Mutational analysis of a minibinder against a bacterial Fe-S cluster assembly protein

The target was a bacterial SUF system NifU family Fe-S cluster assembly protein.

Target sequence: MTAGKPAGIPEPQLDDLYQEIIFDHYRSPRNKGPMPDAMVSCQQDNPFCGDEITVELKVADGVVSDLMFDGRGCSISQASASMMTEELQGKPVDEALEFAAHFRGLMQGKDDDGEWDELGDLEALKGVTKFAVRVKCATLAWSTFAEAAGQASHDG

Starting minibinder sequence: MSELELEVFRRVMRKLEDPEFKRKLARQYGGGEEGLKRMIRPIVKEVIEREPDVDPDEAMKEVLEHLSFDILVALRELEEER

Modelled complex:
């Protein structure tokens, strides 16, 4: 038996359920890996945290038909990327871009508690909003997706 | 956080990927916050040395607040690897 939380560490403002969701996505990331036949491949990095995220995707009939991420980074950036791929795969490109912009807005402090309740696993990242430097960790994959999806729409 | 505190933050984040650092972290947690401060103090000294306007103890506290979740994750990773 080991203690769950070390004494004396400032507790993050996340309840235990949200911590487990982030940990699950970090340890068992969804859709992480290369996409050799990707239509678009974009990479961005966050110099503050040292995160590097690559997003690769395909668009078929105006829908994000395949979506993968890869790279390295902190638990928050990796978990956010994992959640992103589950949320955006299968959406029409325009809807995926609107969702990404909406999520980035919520992370940047737009107050809308009702909208967090509708975001499933992504609600786990709500507590990150209180740490401005960590907001960049949580949004990196989403801005990379927006760049990639924008290129795919223009090329189509 | 100041630019210097952000640099400390970044270096500790990279150290959390190092299994040796994680194991030391787990051993030091019997010391609580003071144990954590001992772990990061060398990094703080490297980054903040010639900056007399920066209080090292406040910098360590600020950095640890921003890293508390990542520290928790690192410890959970060690538990799962056993």
């Amino acid at each position: 038996m080991t203690a769950g939380k070390p004494a004396g560490i400032p507790e993050p403002q996340l309840d235990d359920l949200y911590q487990e969701i982030i940990f699950d996505h970090y340890r068992s990331p969804r859709n992480k890996g290369p996409m050799p036949d990707a239509m678009v491949s974009c990479q961005q990095d966050n110099p503050f945290c040292g995160d590097e995220i690559t997003v690769e995707l395909k668009v078929a009939d105006g829908v994000v038909s395949d979506l993968m991420f890869d790279g390295r980074g902190c638990s928050i950036s990796q978990a956010s990327a994992s959640m992103m791929t589950e949320e955006l795969q299968g959406k029409p490109v325009d809807e995926a871009l609107e969702f990404a912009a909406h999520f980035r807005g919520l992370m940047q402090g737009k107050d809308d508690d009702g909208e967090w309740d509708e975001l499933g696993d992504l609600e786990a990242l709500k507590g990150v909003t209180k740490f401005a430097v960590r907001v960049k960790c949580a949004t990196l994959a989403w801005s990379t997706f927006a760049e990639a999806a924008g290129q795919a729409s223009h090329d189509g | 956080m100041s630019e210097l505190e952000l640099e400390v933050f970044r270096r500790v984040m990279r150290k959390l990927e190092d299994p040796e650092f994680k194991r030391k972290l787990a051993r030091q947690y019997g010391g609580g916050e003071e144990g954590l401060k001992r772990m990061i103090r060398p990094i703080v000294k490297e980054v903040i040395e010639r900056e007399p306007d920066v209080d090292p103890d406040e910098a360590m506290k600020e950095v640890l607040e921003h890293l508390s979740f990542d520290i928790l994750v690192a410890l959970r990773e060690l538990e799962e690897e056993r």

All structures, and every gain, loss or lack of change described here, were computed rather than measured.

Step 1 introduced R76M+E77A into binder helix 4. Arg76 had formed a salt bridge with target Glu20 and lain against Phe23, while Glu77 had hydrogen-bonded to target Tyr26. The variant scored below the starting design, which remained the parent sequence. It could not be placed reliably on the target, possibly because neither replacement could supply those polar interactions.

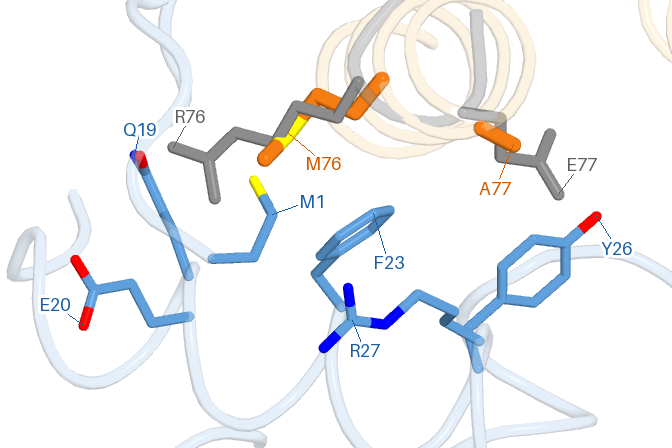
R76M+E77A near target Glu20, Phe23 and Tyr26, with old side chains in gray, new ones in orange and target residues in blue. Each close-up shows one of several predicted models, with close polar atoms joined by dashes; a bond that most other predictions lack is treated as absent in the text.

Step 2 tested F9P+F69L. Phe9 in helix 1 had touched target Cys49 and Arg134, and Phe69 in helix 4 had sat among target Pro12, Leu14, Gln19 and Ile22. Predicted affinity decreased sharply, and no dependable pose emerged. Proline may have disrupted helix 1, and leucine may have underfilled a largely hydrophobic site.

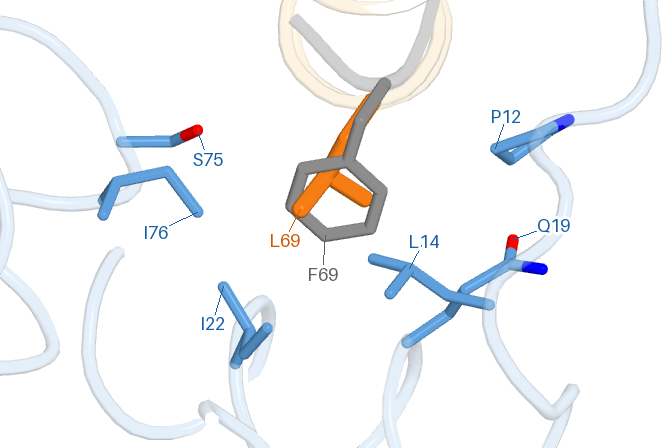
F69L among target Pro12, Leu14, Gln19 and Ile22.

Step 3 made S68I+D70H in helix 4. Ser68 had rested against target Pro10 and Pro12, while Asp70 had made a hydrogen bond to target Ser75 and a salt bridge to Arg134. The result was a much poorer predicted binder of uncertain placement. Loss of the negative charge facing the arginine was a likely cause, although isoleucine might also have crowded the prolines.

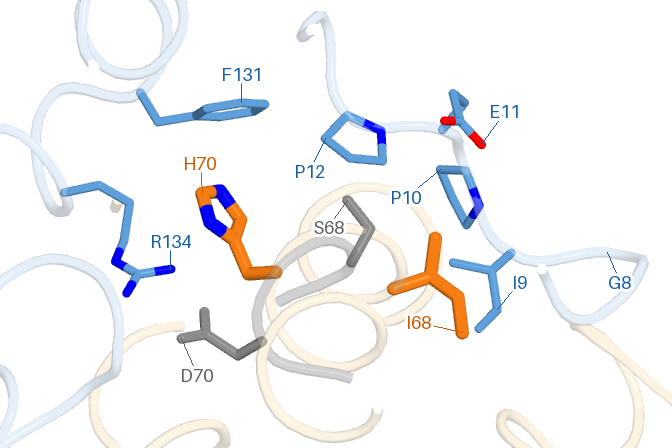
S68I+D70H laid onto the parent pose, near target Pro10, Pro12 and Arg134.

Step 4, F9D+V73L, changed the ring beside target Cys49 and Arg134, along with a helix 4 valine that had contacted target Phe23, Tyr26 and Ser75. The pair was expected to reduce affinity and gave no trustworthy arrangement. Burying aspartate could have been costly, or leucine too long for the valine's space.

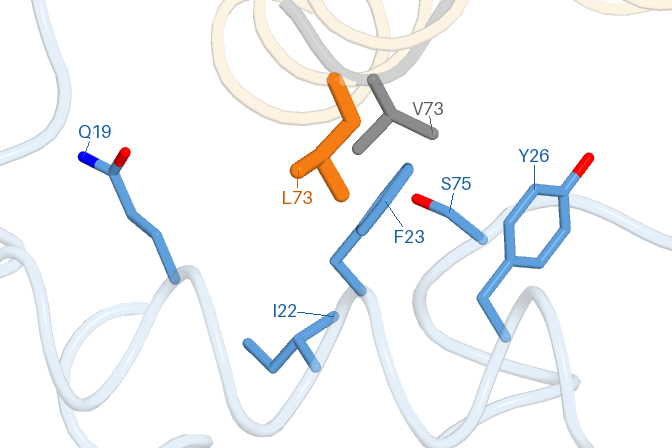
V73L beside target Phe23, Tyr26 and Ser75.

In step 5, F9S+Y29F altered the same phenylalanine and helix 2 residue Tyr29, which had lain against target Pro6 and Ile9. Predicted affinity was essentially unchanged, and the parent sequence was retained. Ser9 contacted target Phe48, Phe29 only grazed target Gly4, and binder Met13 picked up target Cys49. The ring at position 9 thus seemed dispensable, perhaps because Met13 partly covered for it.

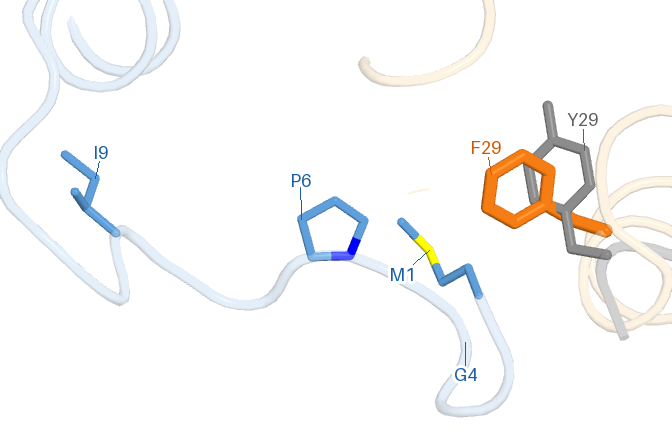
Y29F near target Gly4, Pro6 and Ile9.

Step 6 introduced F69R+E79M in helix 4, where Phe69 had occupied the site around target Leu14 and Ile22, and Glu79 had hydrogen-bonded to target Thr2. The variant scored far below the parent sequence. Its contacts could not be resolved, but placing a charge among nonpolar side chains was the more plausible problem.

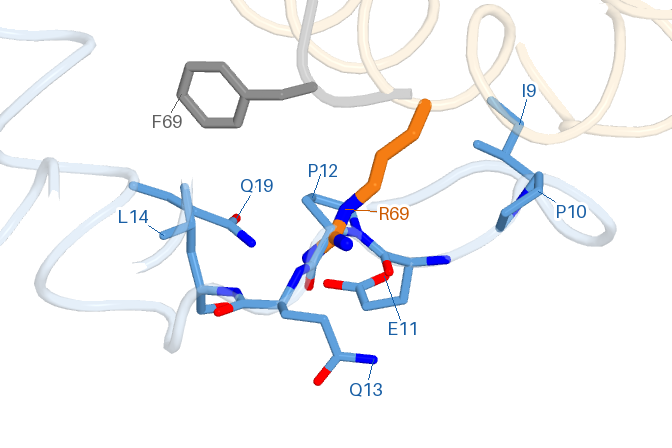
F69R laid onto the parent pose, near target Pro12, Leu14 and Gln19.

Step 7 tested E65Q+E79G, pairing a helix 4 glutamate that had skimmed target Pro10 and Phe131 with the one bonded to target Thr2. The variant scored about level with the parent sequence and was not kept. Gln65 stayed peripheral and Gly79 had no persistent contact. The Thr2 bond apparently mattered little, which further implicated Arg69 in step 6.

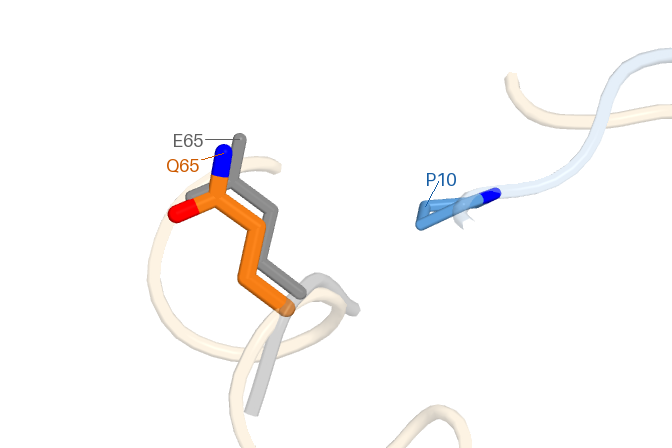
E65Q beside target Pro10.

Step 8, D70K+E80K, reversed two charges on helix 4. Asp70 had paired with target Arg134, and Glu80 with target Arg27 while also touching Phe23. A large decrease in predicted affinity followed, with no reliable model of the complex. Both lysines would have faced arginines, so repulsion probably replaced attraction.

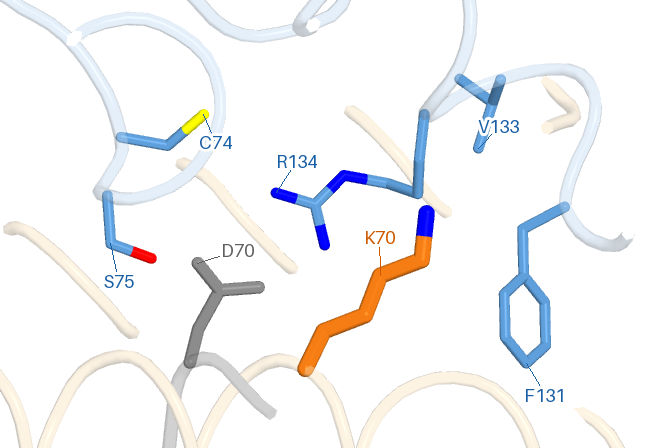
D70K laid onto the parent pose, near target Ser75 and Arg134.

Step 9 made E17Q+D70E. Glu17 in helix 1 had formed a salt bridge with target Arg72, and Asp70 had engaged target Ser75 and Arg134. Predicted affinity increased, and the variant became the parent sequence. Gln17 hydrogen-bonded to the backbone of target Gly50. Glu70 preserved the aspartate's interactions and also reached the backbone of target Ser75. Elsewhere, binder Lys22 gained a hydrogen bond to target Tyr26. The longer acid plausibly added reach without sacrificing charge, though its effect could not be separated from that of Gln17.

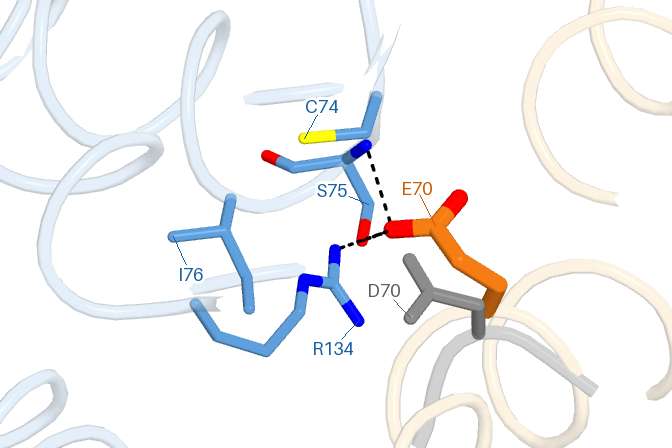
D70E with target Cys74, Ser75, Ile76 and Arg134.

Step 10 introduced E33L+L72F. Glu33 in helix 3 had brushed the target loop from Ala7 to Ile9, and Leu72 in helix 4 had leaned on target Gln19. This was a better predicted binder, and both mutations were carried forward. Leu33 only lightly met target Ala7 and Phe72 still lay against target Gln19, so the contacts did not readily explain the gain. The broader aromatic face may have covered that surface more fully.

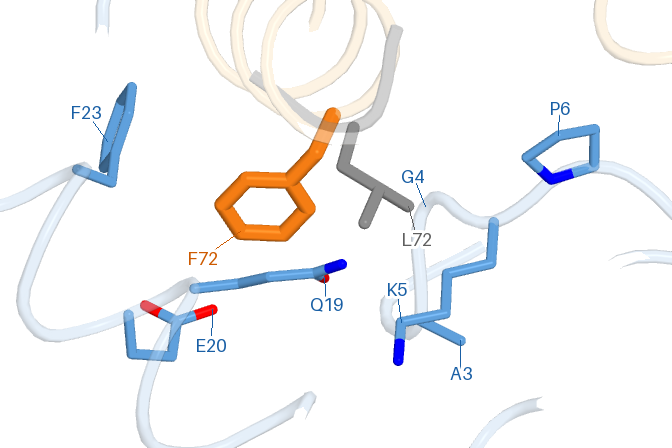
L72F near target Gln19, Glu20 and Phe23.

Step 11, F72L+R76Y, replaced the ring on target Gln19 and the arginine contacting target Glu20 and Phe23. The variant scored below the parent sequence. Leu72 maintained contact with target Gln19, and Tyr76 met target Met1 and Phe23 but could form no salt bridge. Either the smaller residue at 72 or the missing charge at 76 could have been responsible.

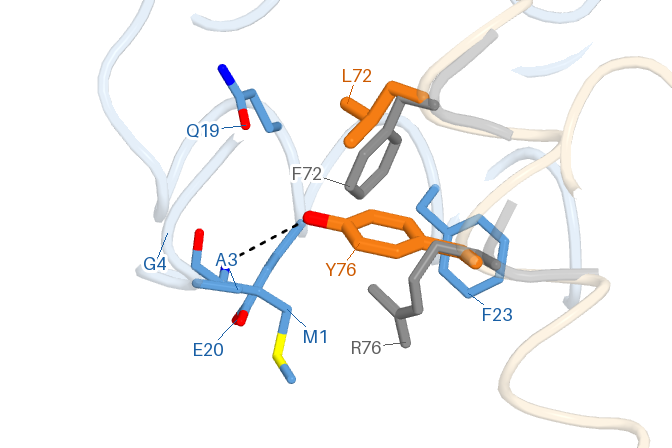
F72L+R76Y with target Met1, Gln19, Glu20 and Phe23.

Step 12 tested Y29Q+F72T, exchanging aromatic residues that had rested on target Pro6 and Gln19, respectively. Predicted affinity decreased. Gln29 made no lasting contact, while Thr72 still reached target Gln19. The binder shifted, and its Gln17 switched from the backbone of target Gly50 to that of Cys49, while its Lys22 lost target Tyr26. The smaller side chains may have let the helices settle differently.

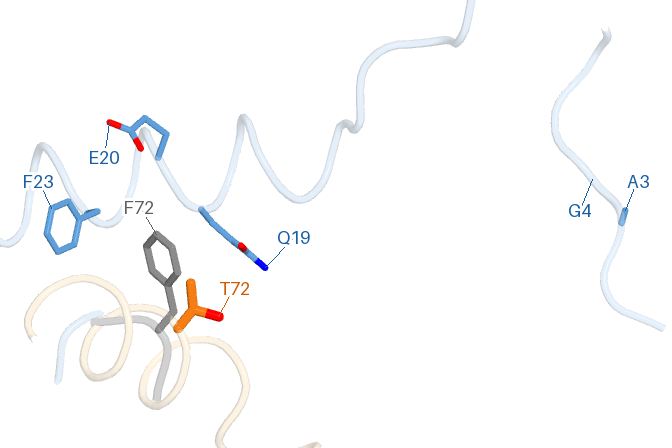
F72T near target Gln19, Glu20 and Phe23.

In step 13, R14E+F72S changed a helix 1 arginine hydrogen-bonded to the backbone of target Pro47, together with the ring on target Gln19. The outcome was a poorer predicted binder. Glu14 disengaged, Ser72 scarcely reached target Gln19, and hydrogen bonds to target Gly50 and Tyr26 disappeared. Every replacement of Phe72 had accompanied a decline, suggesting a preference for the ring, although none was tested alone.

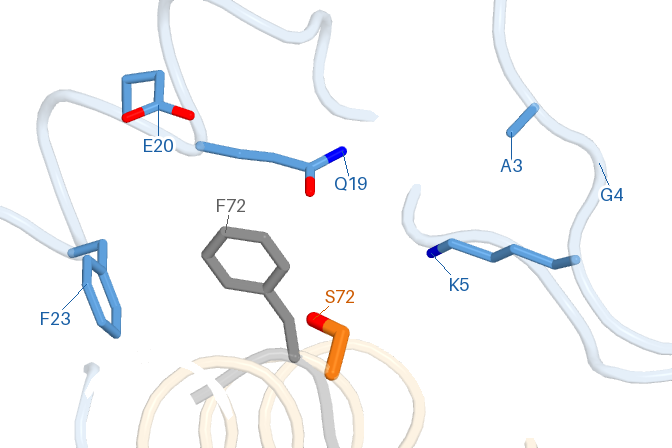
F72S near target Gln19, Glu20 and Phe23.

Step 14 made L6W+M13S in helix 1. Leu6 had contacted target Phe48 and Val133, and Met13 had covered target Cys49 and Cys74. These mutations were expected to reduce affinity greatly. Trp6 retained only Val133, Ser13 had no stable partner, and the binder moved, losing hydrogen bonds to target Pro47 and Gly50. Excess bulk at one position, a gap at the other, or both probably unseated the helix.

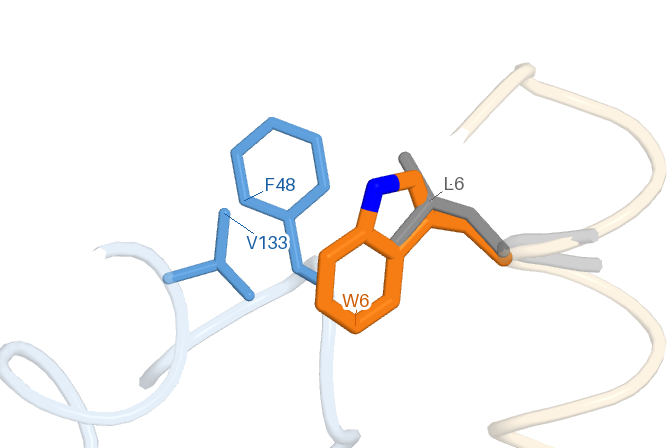
L6W near target Phe48 and Val133, with the parent binder laid onto the variant's pose.

Step 15 introduced V73E+R76Y. Val73 had nestled against target Phe23, Tyr26 and Ser75, and Arg76 had bridged to target Glu20. The variant scored far below the parent sequence and had no well-defined position on the target. Since R76Y had accompanied a smaller decline in step 11, a charge against the aromatic patch likely added to the penalty.

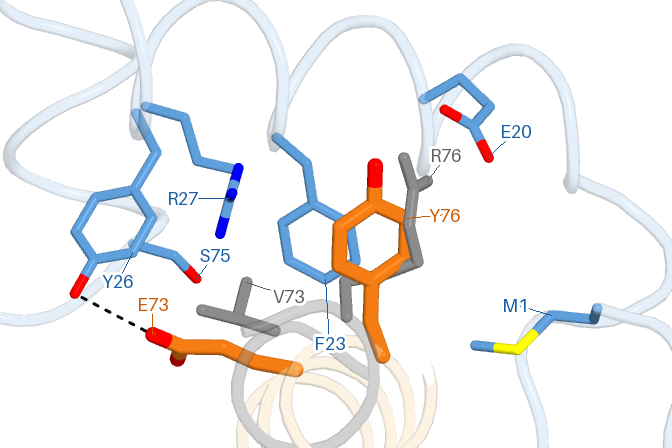
V73E+R76Y with target Glu20, Phe23, Tyr26 and Ser75.

Step 16 tested L36Y+E77F. In the parent sequence, Leu36 in helix 3 had no consistent target contact, while Glu77 touched target Phe23 and formed a salt bridge with Arg27. Predicted affinity decreased markedly. Tyr36 stayed off the target, Phe77 lay against target Phe23, Tyr26 and Arg27, and binder Gln17 lost its bond to target Gly50. The missing polar interactions may have contributed, or tyrosine may have disturbed the binder's own packing, but the contacts left the size of the drop unexplained.

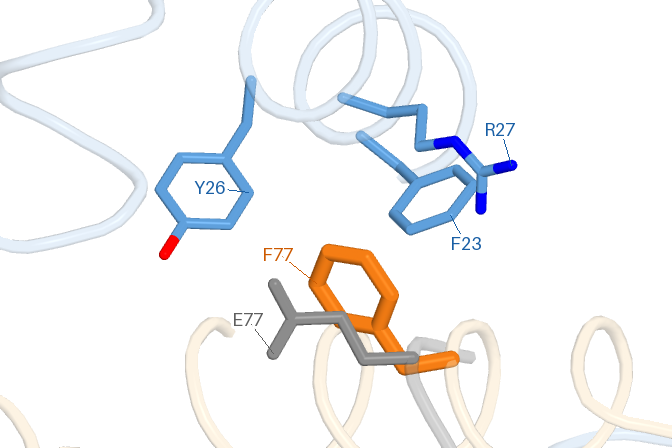
E77F beside target Phe23, Tyr26 and Arg27.

Step 17 made Y29A+F69Y. Tyr29 had touched target Pro6, and Phe69 by then sat against target Ile22, Ile76 and Val128. The variant scored above the parent sequence and replaced it. Ala29 made only glancing contacts. Tyr69 kept the phenylalanine's partners, added target Pro12 and Leu14, and hydrogen-bonded to the backbone of target Val128. Tyrosine probably suited this site because its ring filled the nonpolar space while its hydroxyl found a polar partner, although Y29A may also have helped.

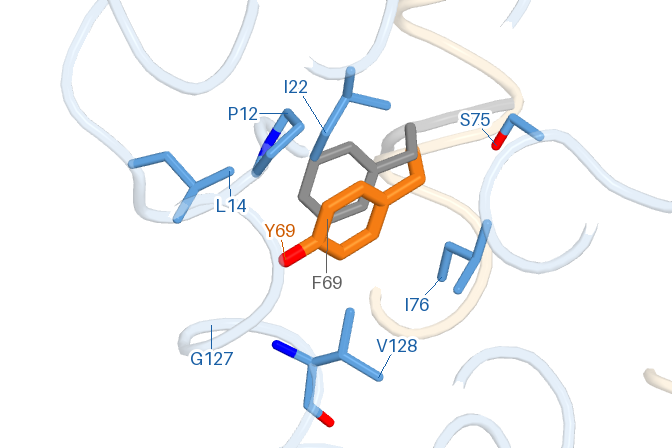
F69Y among target Pro12, Leu14, Ile22, Ile76 and Val128.

Step 18, L67M+E77L, changed a helix 4 leucine in marginal contact with target Arg134 and the glutamate lying against target Phe23 and Arg27. The predicted effect was neutral, so the parent sequence stood. Met67 remained marginal and Leu77 kept contact with target Phe23. An acid at 77 therefore appeared unnecessary in this background, where it had no longer formed a salt bridge.

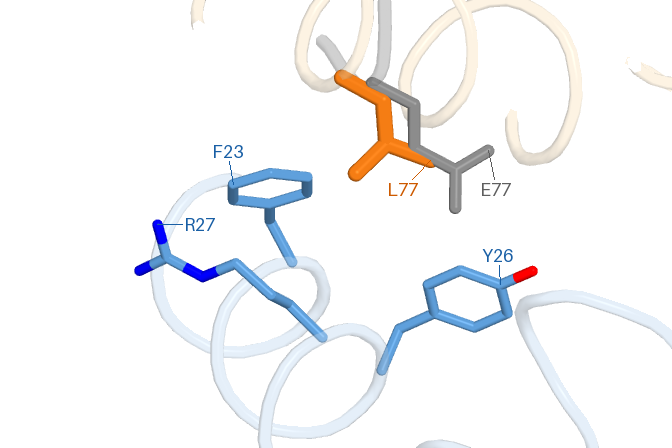
E77L beside target Phe23, Tyr26 and Arg27.

Step 19 introduced K22W+L33S. Lys22 in helix 2 had hydrogen-bonded to target Tyr26, and Leu33 had shared a backbone-to-backbone hydrogen bond with target Ala7. The variant was a far poorer predicted binder. Neither new residue held on to the target, and binder Gln17 lost its bonds to target Gly50 and Arg72. Tryptophan may have fitted poorly where the flexible lysine had reached. Serine offers the same backbone groups as leucine, so its effect, if any, was presumably through local conformation.

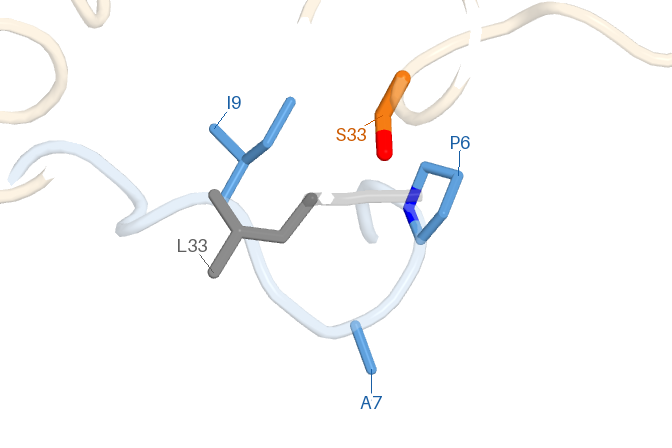
L33S near target Pro6, Ala7 and Ile9, with the parent binder laid onto the variant's pose.

The best design was that of step 17, carrying E17Q+Y29A+E33L+F69Y+D70E+L72F. It scored far above the starting design, and its interface was predicted with confidence.

Final sequence: MSELELEVFRRVMRKLQDPEFKRKLARQAGGGLEGLKRMIRPIVKEVIEREPDVDPDEAMKEVLEHLSYEIFVALRELEEER

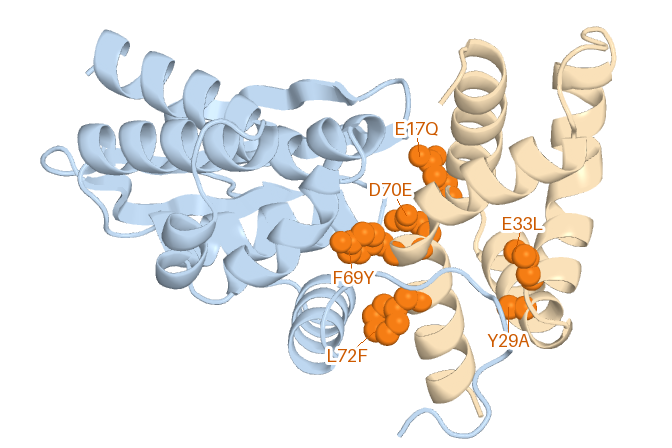
The final complex, with the target in pale blue, the binder in pale orange and side chains that differ from the start as orange spheres.

Overall, the predictions favored an interface carried by binder helix 4, although paired mutations left each individual preference an inference. Position 69 suited an aromatic residue, preferably a tyrosine able to fill the hydrophobic site and bond to the backbone of target Val128. Position 70 suited an acid facing target Ser75 and Arg134, with glutamate reaching further than aspartate. The models also favored phenylalanine at 72 over target Gln19, a compact nonpolar residue at 73 against target Phe23 and Tyr26, and complementary charges, Arg76 and Glu80, opposite target Glu20 and Arg27.

Outside that helix, the predictions favored aliphatic side chains at 6 and 13 against target Val133, Cys49 and Cys74, polar ones at 14, 17 and 22 able to bond to target Pro47, Gly50 and Tyr26, and retention of Leu33. Binder positions 29, 65, 67 and 79 tolerated change, as did 9 with serine and 77 with leucine. The changes to avoid, on these predictions, were a charge at 69 or 73, loss of the acid at 70 or the arginine at 76, smaller residues at 13 or 72, tryptophan at 6 or 22, and proline within helix 1.